# Substitutions in an antibody Fv modelled against gamma-glutamylcyclotransferase

## The starting design

The starting design is an antibody Fv that meets gamma-glutamylcyclotransferase mainly through its heavy chain (HC), with a smaller contribution from its light chain (LC). All structures and binding changes described here are computed predictions, not measurements.

Target sequence: MSLYAAYAGNLDARLMSRRAPHSPLRGTGWLDGWRLTFGGEQMGWEGALATLVEDPLHQVFVGLYDIAPRDEASLDRWEGVPLGVYRRTMVRVHTLDGEVTAWAFVLNDYEGGLPSARYLGEIADAAESAGAPHDYVMALRKRPC

Starting Fv: VH: EVKLLESGPGLVAPSESLSITCTISGFSLTDDTVSWIRQPPGKGLEWLGVILYNDAKLFNSLFKSRLSITRDNSKSQVFLEMDSLQTDDTAMYYCAKGEDPVEIDYWGQGTSVTVSS VL: EIVMTQSPKFMSTSIGDRVNITCKATQNVNNLLTWYQQKPGQSPQALIFLASKRHTGVPARFTGSGSGTDFTLTINNVKSEDLADYFCLQGGSVPLTFGSGTKLEIK

Here is the predicted structure of the unmutated complex.
Amino acid sequence: MSLYAAYAGNLDARLMSRRAPHSPLRGTGWLDGWRLTFGGEQMGWEGALATLVEDPLHQVFVGLYDIAPRDEASLDRWEGVPLGVYRRTMVRVHTLDGEVTAWAFVLNDYEGGLPSARYLGEIADAAESAGAPHDYVMALRKRPC
Amino acid sequence: EVKLLESGPGLVAPSESLSITCTISGFSLTDDTVSWIRQPPGKGLEWLGVILYNDAKLFNSLFKSRLSITRDNSKSQVFLEMDSLQTDDTAMYYCAKGEDPVEIDYWGQGTSVTVSS
Amino acid sequence: EIVMTQSPKFMSTSIGDRVNITCKATQNVNNLLTWYQQKPGQSPQALIFLASKRHTGVPARFTGSGSGTDFTLTINNVKSEDLADYFCLQGGSVPLTFGSGTKLEIK
């Protein structure tokens, strides 16, 4: 089992139950020193993809999943890891029970571009459903798209 | 049961635009990807592009300037638009489902498009 | 773009035979290769994904092997319903590209 920190669409537990059906949500937490943003234009994507960049003034809300070995390859394929779209990056997550080490998907491209309004809304809805604070969810909804 | 059904114009005049609708059932556009592929008569298959659950799109660079892929999740439909058709755009056009950007596992039955003056 | 060279282009075989169809990629595609069967007048059906894993409902007589640049689809104990075109698809690089196809005929 490995611990995965979801910060975008995979905060929606219903979506994750389909992508990684044997991998339960363990809890939630915060990535300090990271900022949620969007990128992917240099790779040719139309509609920017969610990613993380290091930023000491920000934090990102995450859901933590215990990923079963049988679900790892499927989740990687969903995120385009074999194509080099996303990579796994080790991160430290602050939880109510202390700090844990997890991995997150980070885009193999620079920050830039705008997500679709629907995608951004889905990320905000997923964060809300996972219990993110109201101010955090509202900040997501107000982002340029 | 996963199903995809293409609906297109059949016949298109040169220099006109093509619009094909892919209607899906048995899966959700919010969960899976849809790719577009074509097969010219007597030739191999050509991948045109993909739309992801999050509206992000990726196109074959050979066709990118002429292609648009959009969707309407409430109608379970994906749309392919192609501009400036020529006779060599005559082909069977397919939409297809994948669980990830690189896998294509379920194909529609295809719709034939002939470009002729 | 990655070119997929498929051979043979045509193959005529007898029921019960073993058939090998190959795809060769110009660059490493790891195991991101899918094999399809397209029967006359039908759309493609997935046979093998990730180079070697059979798709749901595919008979065990279909097997896939290889990785990197060289891939083989093997049909053991060929049956009359195996009359079809067969082709591969690489998913290792955009644009995704297909093999040129193999027409299998049954004597």

Numbering runs sequentially along each chain, and residues without an HC or LC label belong to the target.

In CDR-H1, HC Asp31 and HC Asp32 form salt bridges with the helical Arg18. CDR-H2 covers a broad patch: HC Tyr53 rests against Trp78, HC Asp55 pairs with Arg118, and its other residues follow the Gly44–Glu46 loop and touch Leu49 and Tyr119. In CDR-H3, HC Asp100 pairs with Arg77. The light chain adds nonpolar contacts with Arg77, Pro82 and Leu83.

Each mutant is built on and compared with the reference, meaning the best design up to that point.

## HC Asp31Glu

With HC Asp31Glu, predicted affinity is higher. Glutamate preserves the salt bridge and packing that aspartate makes with Arg18 and also reaches Leu15, while HC Val102 gains contact with Arg77. The extra methylene probably lets this CDR-H1 residue cover more surface without giving up its charge pairing. The mutant becomes the reference.

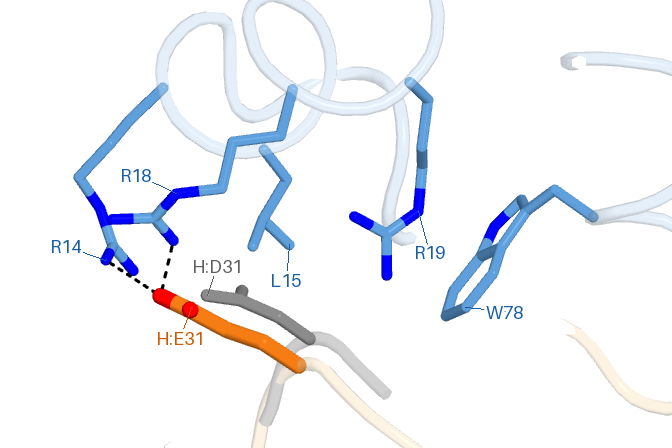
HC Asp31Glu near target Leu15, Arg18 and Arg19, with the old side chain in gray, the new one in orange and target residues in blue. Dashes in these pictures mark polar contacts in a single prediction; the text follows the consensus of the predictions, so the two can differ.

## HC Ala56His

The HC Ala56His mutant is expected to be a much weaker binder. In the reference, this CDR-H2 alanine lies against Trp45 and Leu49. The mutant cannot be placed reliably on the target, so its contacts are unknown, but an imidazole ring may be too bulky for a site occupied by a methyl group. Alanine stays.

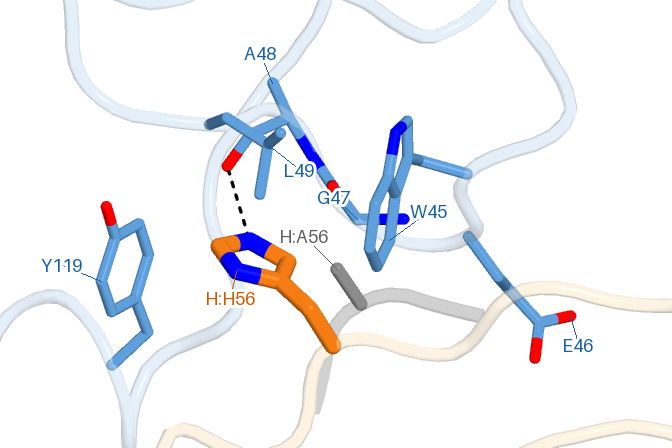
HC Ala56His with target Trp45, Glu46, Leu49 and Tyr119.

## HC Ala56Asn

HC Ala56Asn gives a poorer predicted binder. Asparagine retains alanine's contacts with Trp45 and Leu49 and adds Tyr119. Further contacts appear elsewhere, including a backbone hydrogen bond between HC Phe59 and Gly44. These gains do not explain the decline, which may reflect the cost of fitting a larger, polar group against nonpolar neighbors. The reference is unchanged.

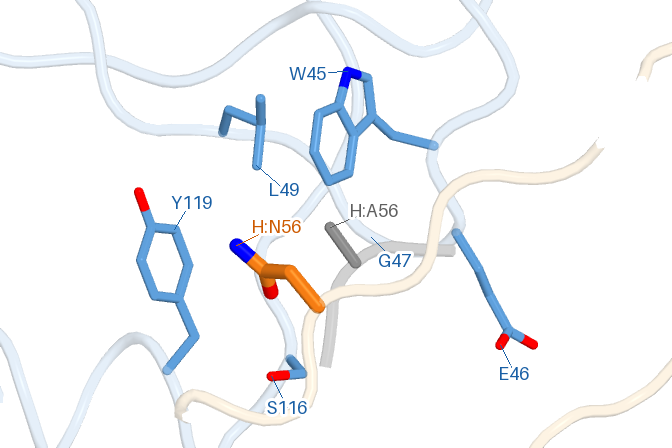
HC Ala56Asn beside target Trp45, Leu49 and Tyr119.

## HC Ala56Gln

Predicted affinity is far lower for HC Ala56Gln. As with histidine, no dependable binding mode emerges to replace the fit of alanine against Trp45 and Leu49. Glutamine is longer than asparagine and fares worse, which is consistent with limited room. It is not adopted.

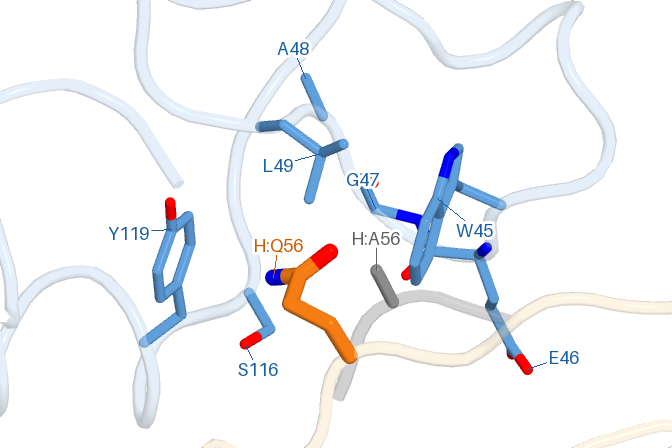
HC Ala56Gln among target Trp45, Glu46, Leu49 and Tyr119.

## HC Asp32Tyr

HC Asp32Tyr is computed to be favorable. In the reference carrying HC Glu31, the aspartate no longer has a consistent target partner. Tyrosine both lies against Arg18 and hydrogen bonds to it, plausibly because a phenol offers an arginine a flat face as well as a hydroxyl. Elsewhere, HC Glu103 gains a salt bridge with Arg77 and HC Lys57 meets Trp45, although HC Val102 leaves Leu83. The reference is now HC Asp31Glu + Asp32Tyr.

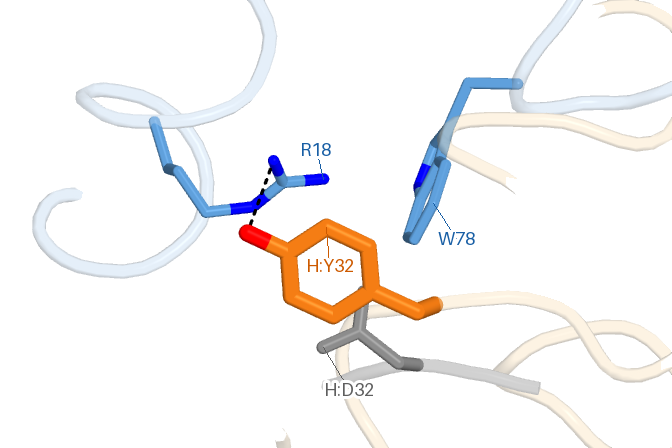
HC Asp32Tyr with target Arg18 and Trp78.

## HC Glu99Asp

Shortening a CDR-H3 side chain through HC Glu99Asp yields a much poorer predicted binder. The glutamate forms a salt bridge with Arg18 in the reference, whereas aspartate only grazes Trp78. HC Tyr53 also loses its packing against Glu79. Since the charge is the same, insufficient reach is the likely problem, and glutamate is retained.

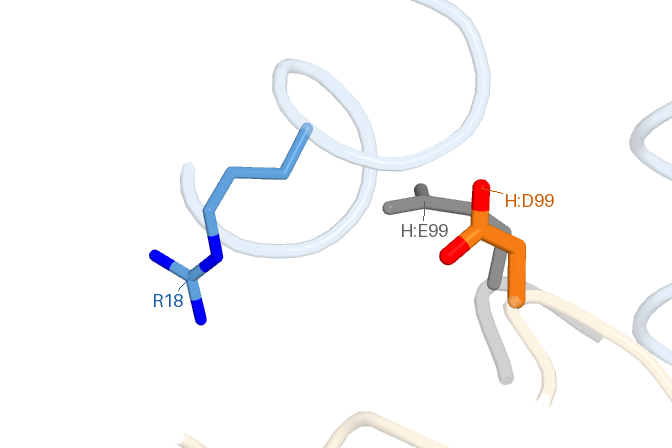
HC Glu99Asp and target Arg18.

## HC Tyr32Trp

HC Tyr32Trp is computed to be strongly unfavorable. Tyrosine's hydrogen bond and packing with Arg18 disappear, and tryptophan finds no lasting partner. HC Tyr53 also loses its hold on Glu79, while contacts along the Gly44–Glu46 loop rearrange. Aromatic character alone seems insufficient here, as the indole is larger and lacks the hydroxyl. Tyrosine remains.

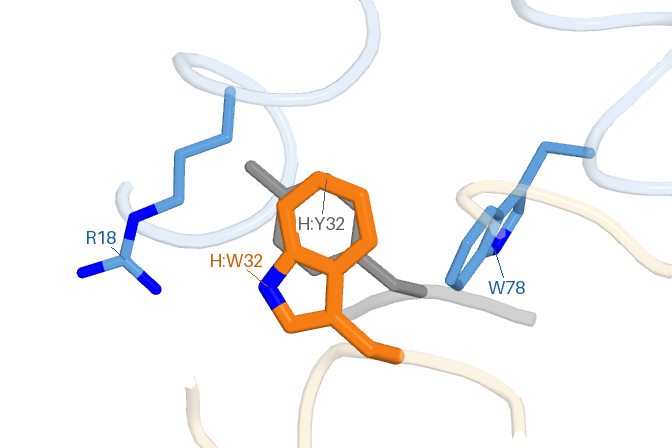
HC Tyr32Trp near target Arg18 and Trp78.

## HC Tyr53Met

With HC Tyr53Met, the Fv is expected to be a far weaker binder. The reference tyrosine lies against Trp78 and Glu79 and hydrogen bonds to the latter, but methionine keeps only the Trp78 contact. The Fv shifts on the target, gaining hydrogen bonds to the backbone of Trp45 and Glu79 while losing, among other contacts, the HC Glu103 salt bridge with Arg77. The phenol may therefore help to orient the whole interface. The substitution is discarded.

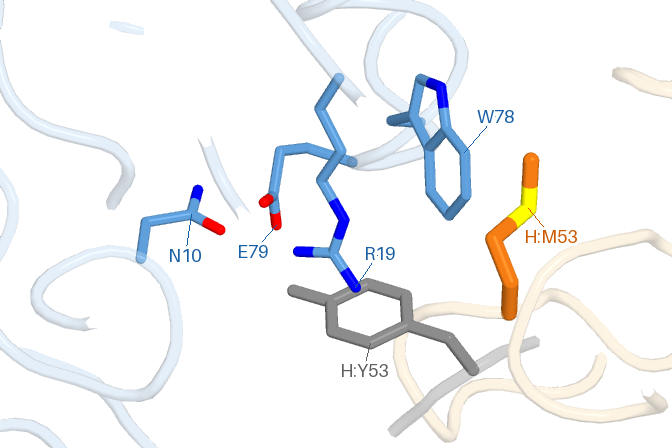
HC Tyr53Met with target Arg19, Trp78 and Glu79.

## LC Gly91Asp

In CDR-L3, LC Gly91Asp makes predicted affinity much lower. The glycine only brushes Leu83, and the mutant has no reliably modelled complex. A carboxylate may be poorly accommodated beside this nonpolar residue, or the loop may need glycine's conformational freedom; the contacts cannot distinguish these possibilities. Glycine is kept.

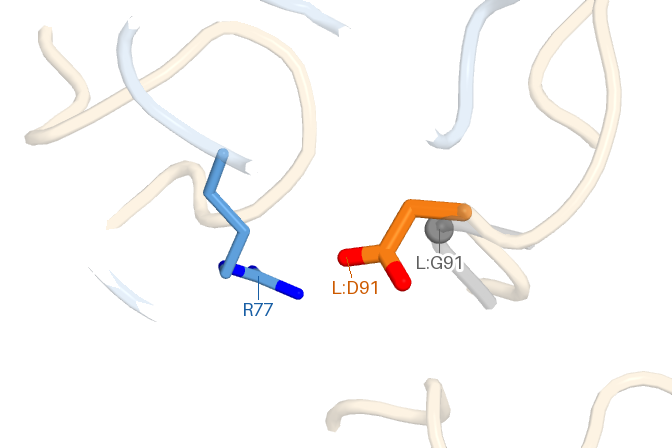
LC Gly91Asp and target Arg77.

## HC Asp55Gly

The HC Asp55Gly mutant is a much better predicted binder. Although this aspartate pairs with Arg118 in the starting design, in the current reference it makes only marginal contact with Trp45. Glycine forms a main-chain hydrogen bond with the backbone of Glu46. HC Ile51 and the framework residue HC Arg71 also come against Glu46, and HC Lys57 hydrogen bonds to the Gly44 backbone.

Removing the side chain probably lets CDR-H2 settle closer to the target loop, and may also relieve repulsion from Glu46. HC Asp31Glu + Asp32Tyr + Asp55Gly becomes the reference.

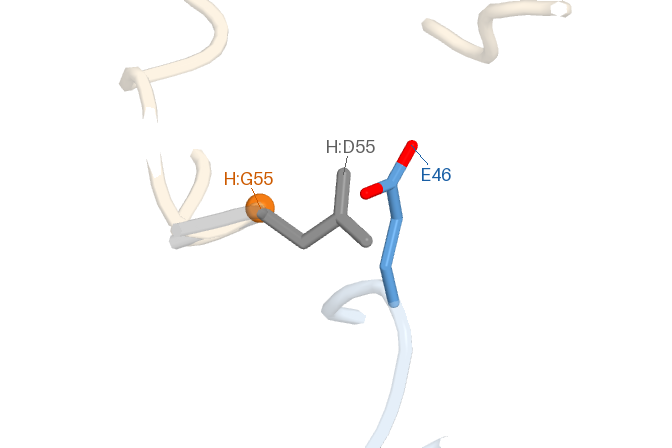
HC Asp55Gly beside target Glu46.

## HC Val102Thr

HC Val102Thr leaves predicted affinity essentially unchanged. Valine contacts Arg77, and the similarly shaped threonine touches Pro82 and Leu83 as well. LC Leu32 gains contact with Arg77, but HC Glu103 loses its salt bridge to that residue. The gains and the loss may offset each other, and the reference keeps valine.

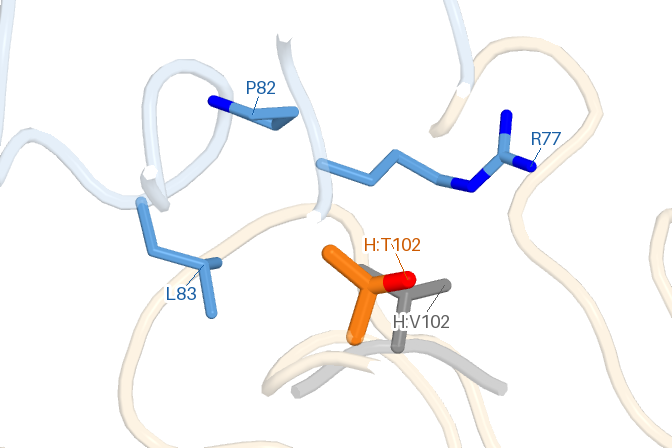
HC Val102Thr with target Arg77, Pro82 and Leu83.

## LC Ser93Ala

LC Ser93Ala is computed to be about neutral. Serine and alanine both only skim Leu83, which suggests that the hydroxyl contributes little at this CDR-L3 position. A new contact between HC Asp100 and Trp78 brings no evident benefit. The substitution is not carried forward.

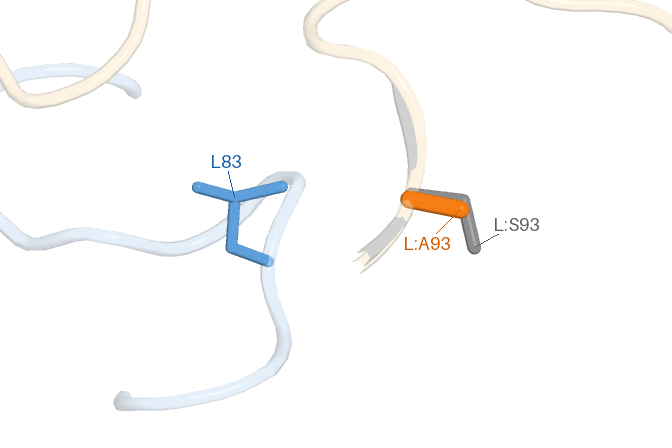
LC Ser93Ala near target Leu83.

## HC Asp100Tyr

For HC Asp100Tyr, predicted affinity is far lower. The aspartate sits against Arg77 and forms a salt bridge with it, whereas the mutant yields no trustworthy placement. Loss of charge and added bulk could each be responsible. The benefit of tyrosine beside Arg18 does not carry over to this arginine, and aspartate stays.

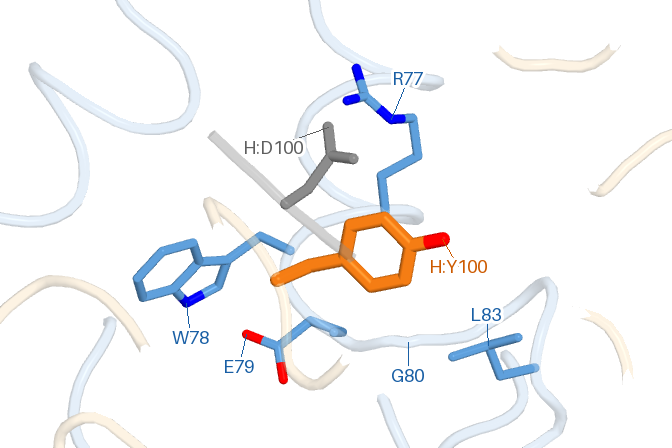
HC Asp100Tyr with target Arg77, Trp78, Glu79 and Leu83.

## HC Tyr53Thr

HC Tyr53Thr produces a much poorer predicted binder. Like methionine, threonine keeps tyrosine's contact with Trp78 but loses both the packing and the hydrogen bond with Glu79. HC Ile51 and HC Gly55 also disengage from Glu46, and HC Asn54 from Leu49. A hydroxyl on so short a side chain apparently cannot substitute for the phenol, so tyrosine is retained.

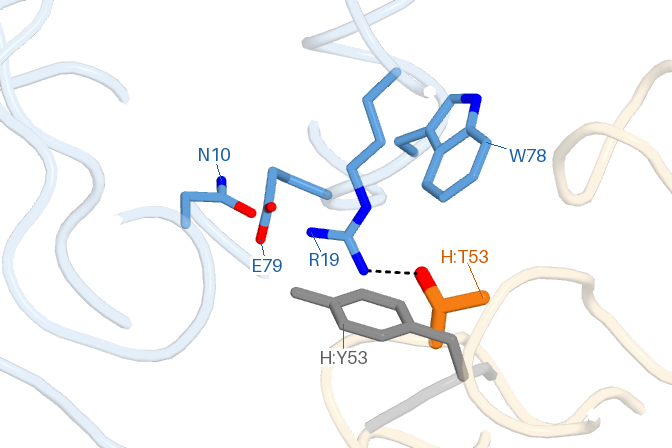
HC Tyr53Thr near target Arg19, Trp78 and Glu79.

## HC Ala56Leu

The HC Ala56Leu mutant is expected to be a much weaker binder. Alanine touches Trp45 in the current reference, and leucine extends to Leu49 and Val85 too. However, HC Glu31 loses its salt bridge with Arg18, HC Ile51 leaves Glu46, and HC Tyr53 no longer rests against Glu79. Because a nonpolar replacement fares poorly just as the polar ones do, size is the most plausible common cause. Alanine remains.

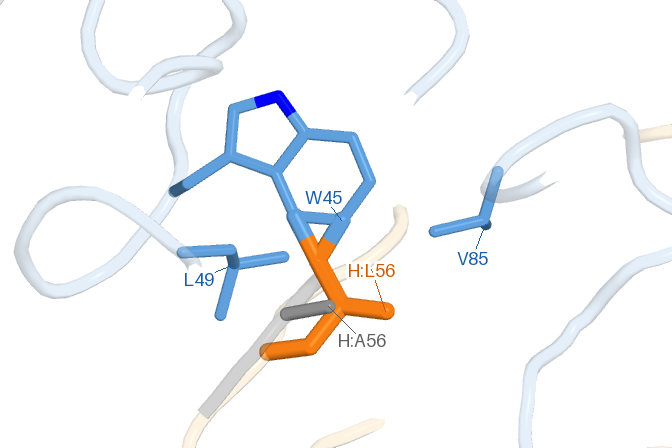
HC Ala56Leu with target Trp45, Leu49 and Val85.

## The final design

The best design overall is HC Asp31Glu + Asp32Tyr + Asp55Gly, with an unaltered light chain. Its predicted affinity is much higher than that of the starting Fv, and its interface is modelled with confidence.

Final Fv: VH: EVKLLESGPGLVAPSESLSITCTISGFSLTEYTVSWIRQPPGKGLEWLGVILYNGAKLFNSLFKSRLSITRDNSKSQVFLEMDSLQTDDTAMYYCAKGEDPVEIDYWGQGTSVTVSS VL: EIVMTQSPKFMSTSIGDRVNITCKATQNVNNLLTWYQQKPGQSPQALIFLASKRHTGVPARFTGSGSGTDFTLTINNVKSEDLADYFCLQGGSVPLTFGSGTKLEIK

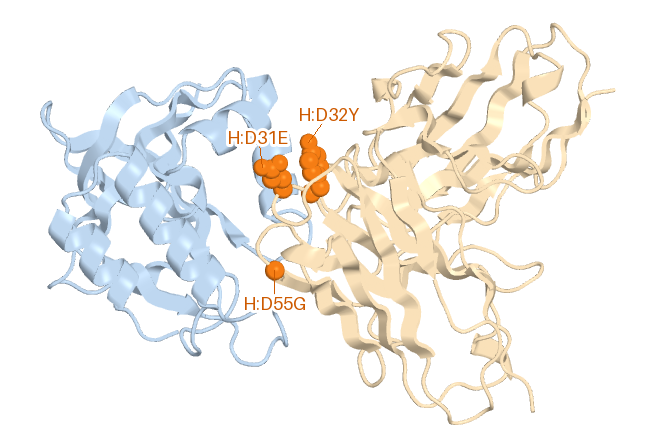
The final complex, with the target in pale blue, the Fv in pale orange and the side chains that differ from the start as orange spheres.

## What the predictions favor against this target

The predictions favor acidic side chains of suitable length opposite the target's helical arginines. Arg18 is met by HC Glu31 and the phenol of HC Tyr32. HC Glu99, which pairs with Arg19 in the final model, appears to need its full reach. Arg77 is engaged by HC Asp100 and HC Glu103, while Trp78 and Glu79 are best served by tyrosine at HC 53, which supplies both packing and a hydrogen bond.

Along the Gly44–Glu46 loop, small residues are preferred: glycine at HC 55 for backbone hydrogen bonding, and alanine at HC 56 against Trp45. Pro82 and Leu83 meet largely nonpolar partners, including LC Leu32, LC Val94 and LC Leu96. Conservative changes at nearby HC 102 and LC 93 are tolerated without predicted gain.

The changes to avoid are enlarging HC Ala56, shortening HC Glu99, exchanging the tyrosines at HC 32 and 53, putting a bulky neutral ring in place of HC Asp100, and introducing aspartate at LC 91. Extra local contacts are not enough in these models, especially when they come at the expense of established interactions elsewhere.